Side-chain changes in a minibinder against a Zetaproteobacteria sensor histidine kinase/response regulator

The target is a sensor histidine kinase/response regulator from Zetaproteobacteria, or possibly one domain of it, with the sequence: MKIKVLIIDDEDSVQSILTAFLNRYVSDHELESDITGMEDPVESLFELTARGDQYQLILLDVRIPKLSGDEIYSSIEQVNPGILDRIMFITGYPEDLYERFPNKHFNVLQKPFRYESFSRKLDELLNS

The starting design is a 64-residue minibinder with the sequence: MTPREKRIYAMLMEAARLGGDTATIFRLTVDAAVAAKRGESLDGHEREVRRFLPAVRAEYRRRQ

Folding the sequences together gives this model.
Amino acid sequence: MKIKVLIIDDEDSVQSILTAFLNRYVSDHELESDITGMEDPVESLFELTARGDQYQLILLDVRIPKLSGDEIYSSIEQVNPGILDRIMFITGYPEDLYERFPNKHFNVLQKPFRYESFSRKLDELLNS
Amino acid sequence: MTPREKRIYAMLMEAARLGGDTATIFRLTVDAAVAAKRGESLDGHEREVRRFLPAVRAEYRRRQ
């Protein structure tokens, strides 16, 4: 089985770590992946909104898109039903998500993380 | 990706590079992308971005 993945992060080193962890995960689970990486917040928001439904997994560094208000995410979710369930938010400050969106459930991976934590969160997200 | 979509987000990326208002840039980006996904006309969205970018350029020059 092949999963299409979008990685949104503005640091090359984080893109590389996430790609390496994802490649290890899919190998260990006898899967394959098609990974697209994006660094620019505008390009990323456009892709997420216009084509977000094409991705089975989205790894999103919260710091790169400065998230402003429920309206933007509501618009994205309206045209991509269930997209929040496919996003893994990667952040050092998970409280910011819960304060901003108190009525939403998020898949969150707190920085710093090791492969074991990454793998466990992906198991939960992909097997739910 | 259509040539019109490319023009729209290229202008918005320039606005971001020049320090344009982030909230406005993100709203314009999402609005255009929603319309694109729905197969709606992008004419109005492109016109709005074309009005926005010169204002950002002018503000950038004032700060130099």

The structures and binding effects described here are all computed estimates, which experiments would still have to confirm.

L12V, in the binder's first helix, is predicted to weaken binding greatly relative to the starting design, which serves as the initial parent. L12 only grazes the target's V42, whereas valine packs against it. Elsewhere, the binder's F26 gains contact with the target's E71, but its K37 loses both a salt bridge to the target's D53 and packing against V79. Leucine may matter mainly for holding the binder's helices in position. The change is not kept.

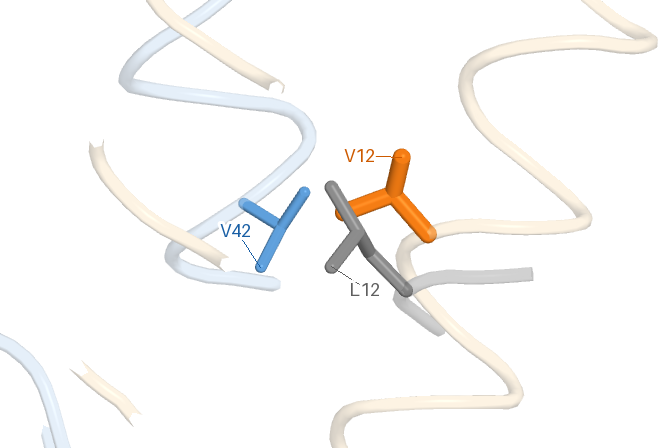
L12V beside the target's V42, with the old side chain in gray, the new one in orange and the target in blue. Here and below, any dashes link polar atoms that lie close in one sampled model; some don't hold up in repeat predictions, and the text doesn't count them.

When L12I is put into the binder, predicted affinity for the target falls sharply. Isoleucine also packs against the target's V42, and the binder's F26 and V30 pick up the target's E71 and V79, respectively, yet K37 loses the same interactions as before. Valine and isoleucine both branch at the beta carbon and suit a helix less well than leucine, which suggests that shape matters more than size here. The parent retains L12.

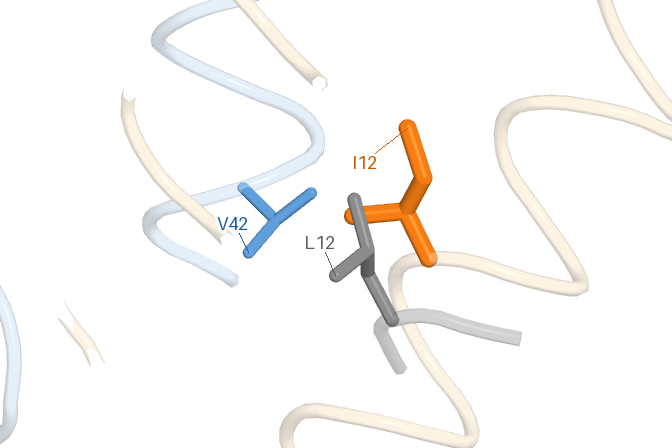
L12I beside the target's V42.

When it comes to A33T, in the second helix, modelled binding gets much worse. In the parent, the methyl group of A33 lies against the target's F46 and T49. The mutant cannot be placed on the target with confidence, so its contacts are unknown. A reasonable inference is that the larger, branched threonine does not fit where the helix comes so close to the target, and alanine stays.

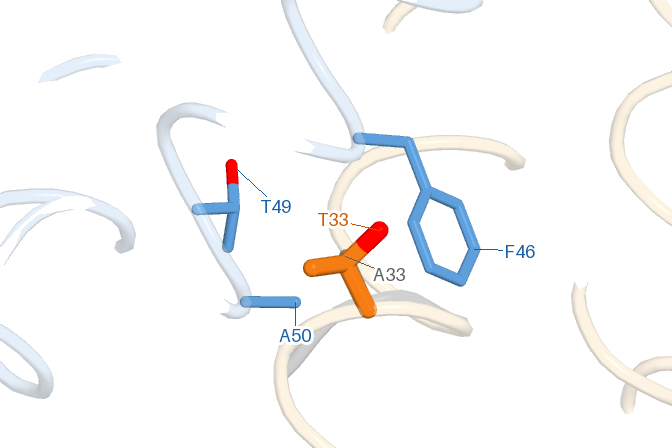
A33T laid onto the parent's pose, with the target's F46, T49 and A50.

Y9V is expected to leave the binder holding the target more tightly. Despite its size, the tyrosine on the first helix only skims the target's V42 and E43, while valine settles against E43 and F46. The binder's M1 also reaches the target's E43, although its T29 and V34 lose their packing on the target's V42 and V79. A compact hydrophobic group seems to fit beside the F46 ring better than a long aromatic one. This mutant becomes the parent.

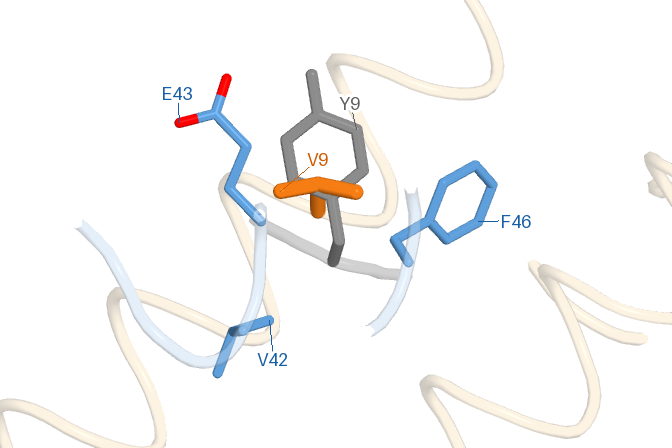
Y9V with the target's V42, E43 and F46.

Introduced into the binder, T29Y gives a predicted affinity that is severely compromised. T29, on the second helix, rests on the target's L45 and F46. Tyrosine keeps these partners and adds packing and a hydrogen bond to the target's T49, but the binder shifts. Some contacts form elsewhere, while the binder's M1 leaves the target's E43 and its E5 loses both the target's F46 and a salt bridge to R51. The ring apparently fits only by displacing the binder, and the change is dropped.

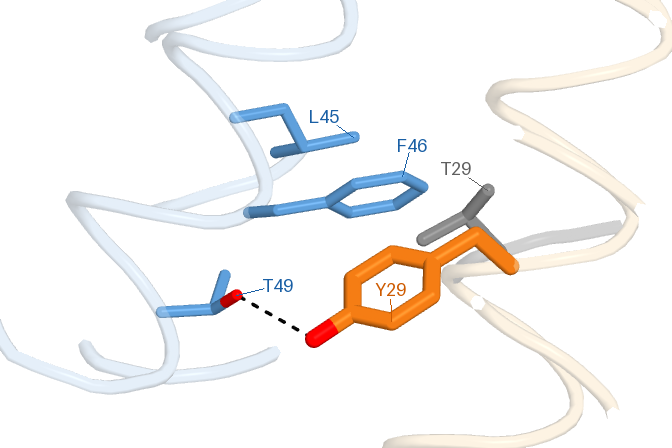
T29Y with the target's L45, F46 and T49, the parent laid onto the mutant's pose.

K6R has essentially no effect on predicted binding. Neither lysine nor arginine makes a lasting contact with the target from this position on the first helix, and the positive charge is preserved. The binder's V34 regains the target's V79 while its M1 loses the target's E43, with no evident net benefit. The parent keeps K6.

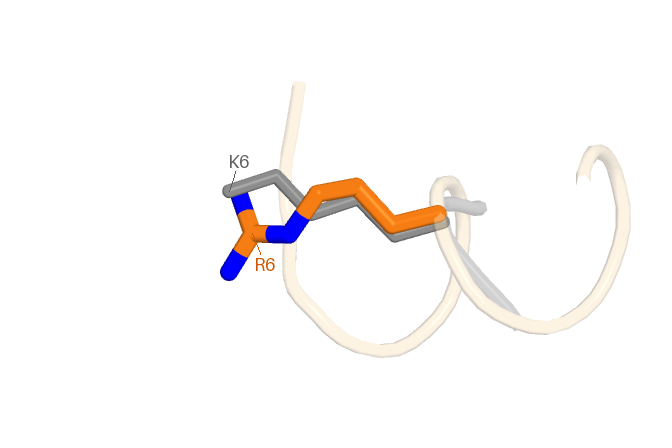
K6R, with no target residue near enough to be drawn.

When A33L is put into the binder, computed affinity falls steeply. In the current parent, A33 nestles among the target's F46, T49 and A50, whereas the mutant has no reliable bound arrangement. Leucine is nonpolar and favors helices, so its failure alongside threonine points to bulk as the likely problem. Alanine is retained.

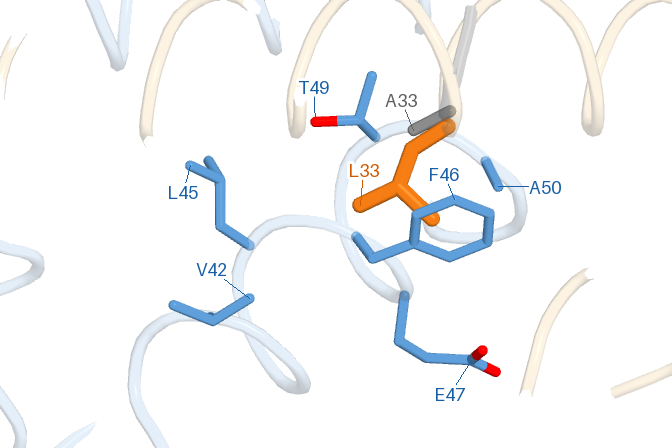
A33L laid onto the parent's pose, with the target's V42, L45, F46, E47, T49 and A50.

As for M13H, predicted binding stays about where it was. M13, on the first helix, lies across the target's D40 and V42. Histidine gives up V42 but still packs against D40 and forms a hydrogen bond with it. The polar interaction with this acidic loop residue may compensate for the lost hydrophobic contact. The parent is unchanged.

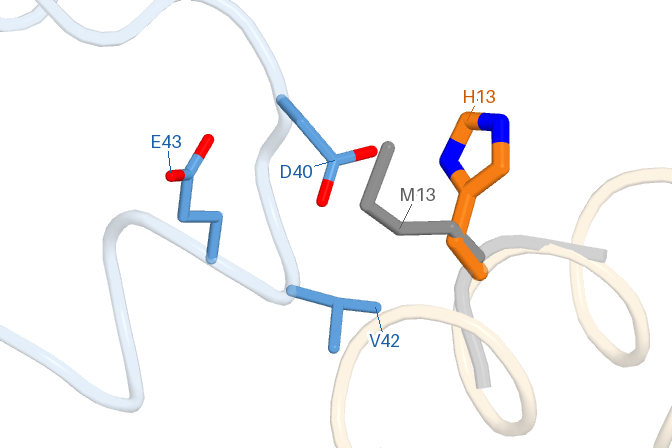
M13H with the target's D40, V42 and E43.

F26V probably leaves the binder gripping the target more tightly, according to the prediction. In the parent, this second-helix phenylalanine packs against the target's L45, whereas valine engages both L45 and the loop residue L67. The binder's V30 also comes onto the target's V79 as its K37 leaves that residue. The smaller aliphatic side chain plausibly lets the helix sit more snugly on this hydrophobic patch. The change is carried forward, making Y9V+F26V the parent.

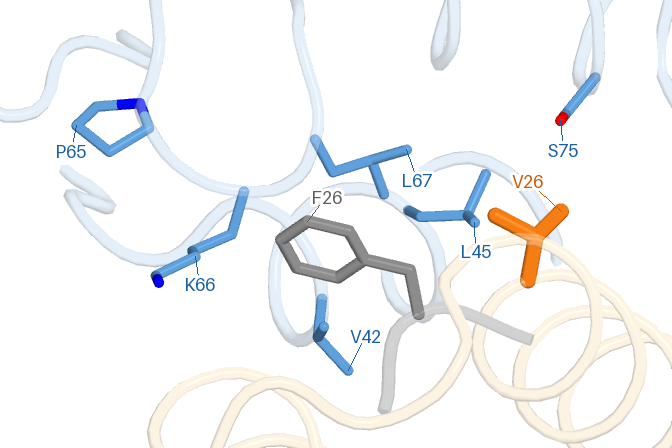
F26V with the target's V42, L45, P65, K66, L67 and S75.

Introduced into this parent, V34I gives a modelled affinity that is broadly conserved. V34, on the second helix, only brushes the target's T49, and the longer isoleucine reaches the target's V79. The added hydrophobic contact brings no clear return, perhaps because the binder's V30 already covers that residue. The change is not adopted.

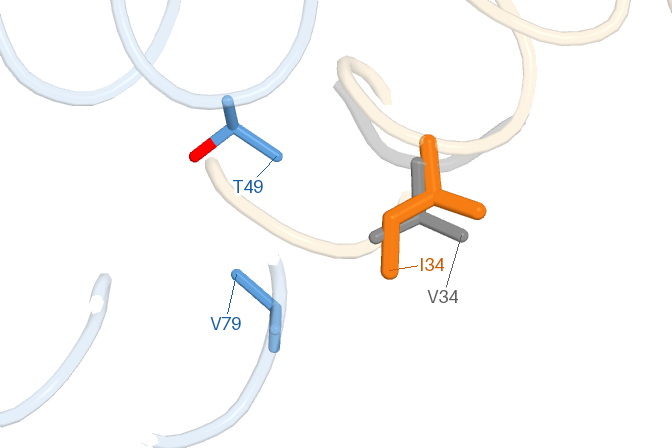
V34I with the target's T49 and V79.

A36G makes no appreciable difference to predicted binding. A36, on the second helix, has only glancing contact with the target's F46 and A50, and glycine has no persistent contact at all. The methyl group appears to contribute little to the interface, but removing it offers no advantage, so the parent keeps it.

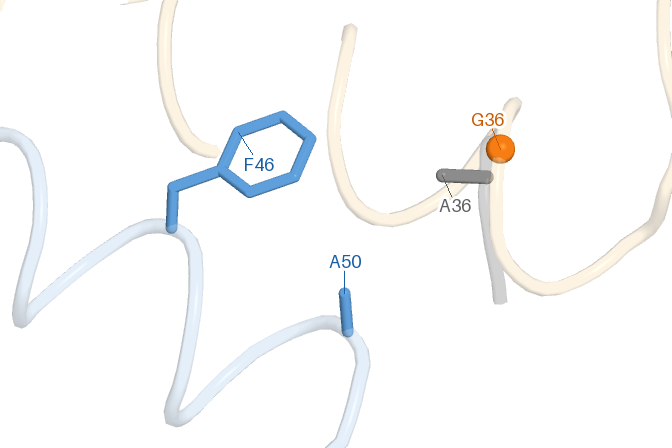
A36G with the target's F46 and A50.

When A33G is put into the binder, predicted affinity holds. Glycine retains only a light touch on the target's F46, T49 and A50, where alanine packs closely. However, the binder's neighboring A32 and V34 now pack against F46 and T49, respectively, which may make up the difference. Position 33 thus seems to tolerate a smaller residue far more readily than a larger one. A33 remains in the parent.

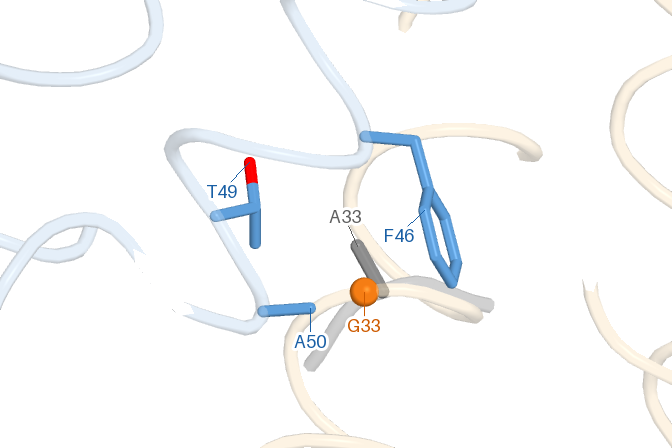
A33G with the target's F46, T49 and A50.

When it comes to V30H, computed binding gets worse. V30, on the second helix, spans the target's L45 and V79. Histidine loses both contacts and instead forms a hydrogen bond to the target's S75. That bond probably cannot repay the loss of hydrophobic packing and the cost of drawing a polar ring out of water, although a similar exchange is tolerated at binder position 13. Valine stays.

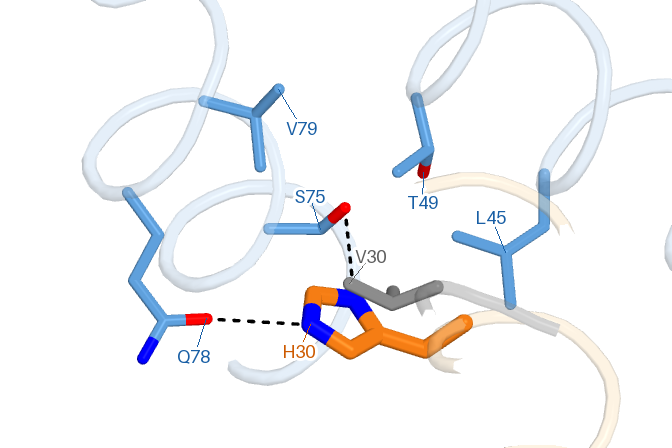
V30H with the target's L45, T49, S75, Q78 and V79.

V34T is expected to leave the binder attached about as tightly as before. Threonine has nearly the shape of valine, with a hydroxyl in place of one methyl group, and both residues merely graze the target's T49. Together with the isoleucine mutant, this suggests a peripheral position that does not depend on hydrophobic contact. The parent stands.

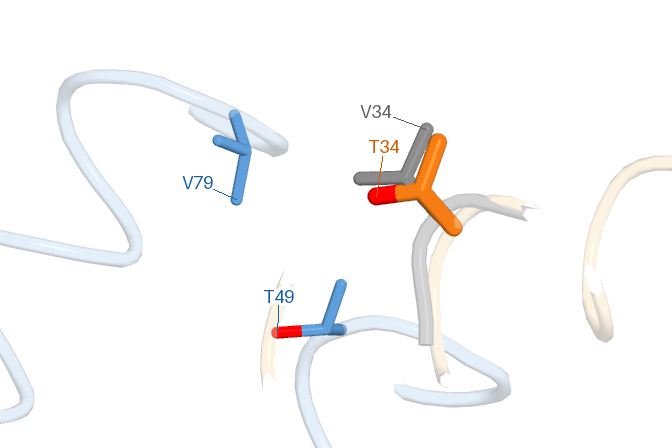
V34T with the target's T49 and V79.

Introduced into the second helix, K37R gives a predicted affinity that is largely unchanged. Lysine packs against the target's A50, forms a salt bridge with D53 and donates a hydrogen bond to N80. Arginine keeps the A50 contact but directs its hydrogen bonds to the target's backbone at T49 and V79. The two polar arrangements appear to be of similar value, and lysine is kept.

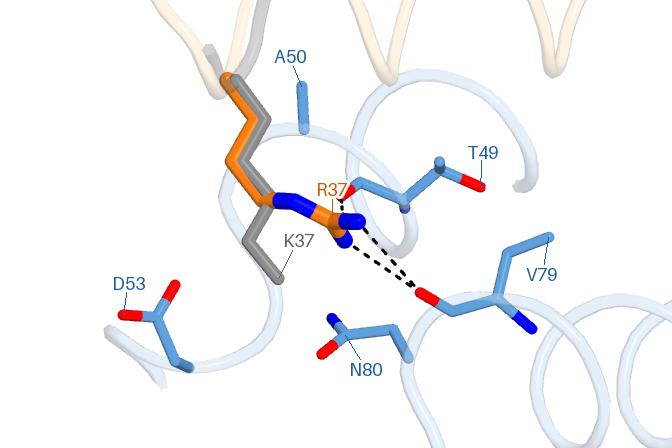
K37R with the target's T49, A50, D53, V79 and N80.

A33L, now made in the Y9V+F26V parent, greatly weakens predicted binding. Where alanine sits among the target's F46, T49 and A50, leucine lies against T49 and V79. The binder's V30 gains the target's S75 and Q78, but its M1 and E5 both lose the target's F46, and the salt bridge from E5 to the target's R51 breaks. The larger side chain seems to push the binder away from F46, which supports the view that space is tight here. The change is again discarded.

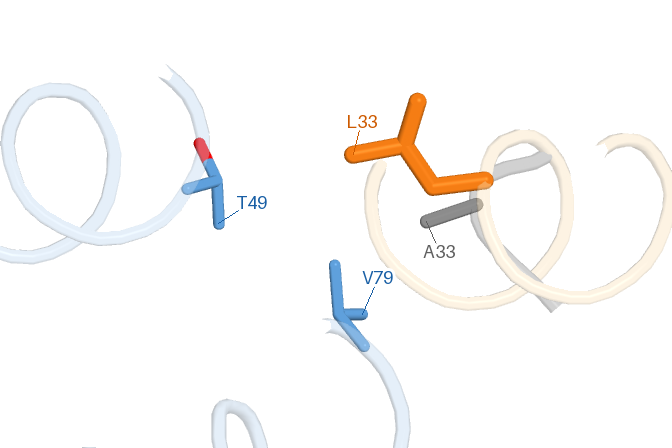
A33L with the target's T49 and V79, the parent laid onto the mutant's pose.

When M13H is put into the Y9V+F26V parent, computed affinity holds steady. As before, methionine's packing on the target's D40 and V42 gives way to packing and a hydrogen bond on D40 alone, and this time the binder's A36 also settles against the target's F46. The exchange appears neutral in both backgrounds, and methionine remains.

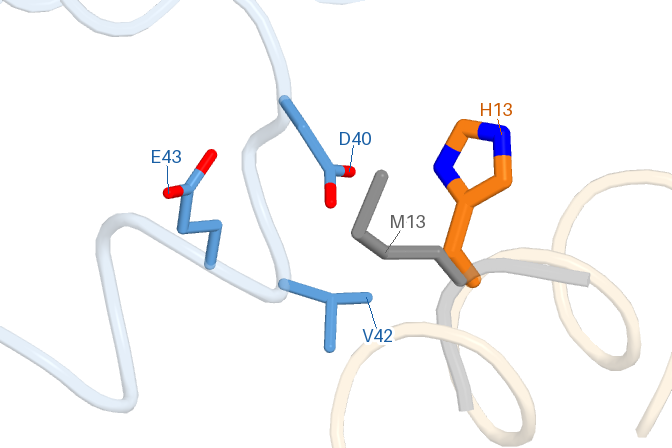
M13H with the target's D40, V42 and E43.

As for A36L, modelled binding stays much where it was. Leucine packs against the target's F46, where alanine only skims F46 and A50, but the binder's K37 loses its own contact with A50. The gain and loss may cancel, or, given the similar outcome with glycine, this position may simply matter little. The change is not taken up.

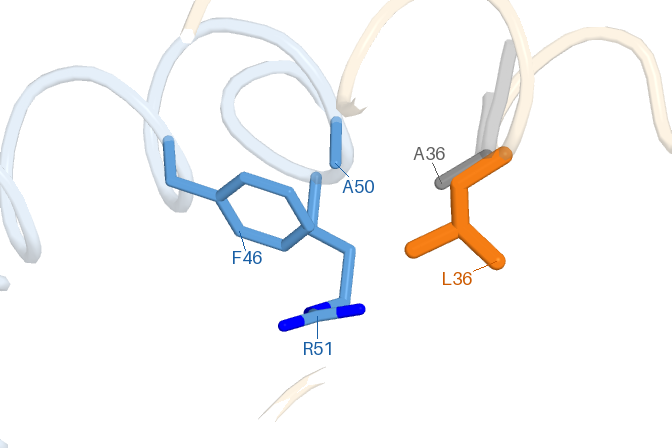
A36L with the target's F46, A50 and R51.

The best design overall is Y9V+F26V, which has a confidently modelled interface and is predicted to bind far better than the starting design. Its sequence is: MTPREKRIVAMLMEAARLGGDTATIVRLTVDAAVAAKRGESLDGHEREVRRFLPAVRAEYRRRQ

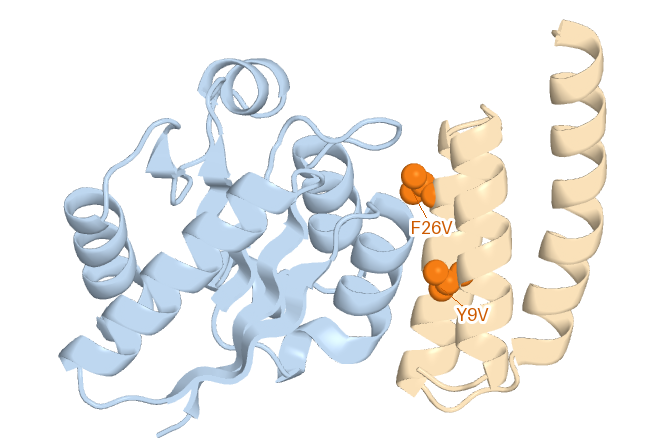
The whole final complex, with the target in pale blue, the binder in pale orange and the side chains changed by Y9V+F26V as orange spheres.

Against this target, the predictions favor compact side chains over the hydrophobic surface formed by L45, F46, L67 and V79. On the binder's second helix, V26 meets the target's L45 and L67, T29 meets L45 and F46, V30 spans L45 and V79, and A33 fits closely among F46, T49 and A50. On the first helix, V9 lies against the target's E43 and F46. Valine is preferred to the aromatic residues it replaces at binder positions 9 and 26, and position 33 calls for a residue as small as alanine or glycine.

Around this center, the favored design pairs its E5 with the target's R51 and its K37 with the target's D53 and N80. Its M1 and E5 also cover the target's F46, although neither is varied on its own. Arginine serves about as well as lysine at binder position 37, as does histidine in place of methionine at 13, and positions 6, 34 and 36 accept the changes tried without clear gain. The predictions disfavor added bulk at binder positions 29 and 33, a polar ring at 30, and beta-branched replacements for L12. A new local contact is no assurance of tighter predicted binding, particularly when the flanking salt bridges are disturbed in making it.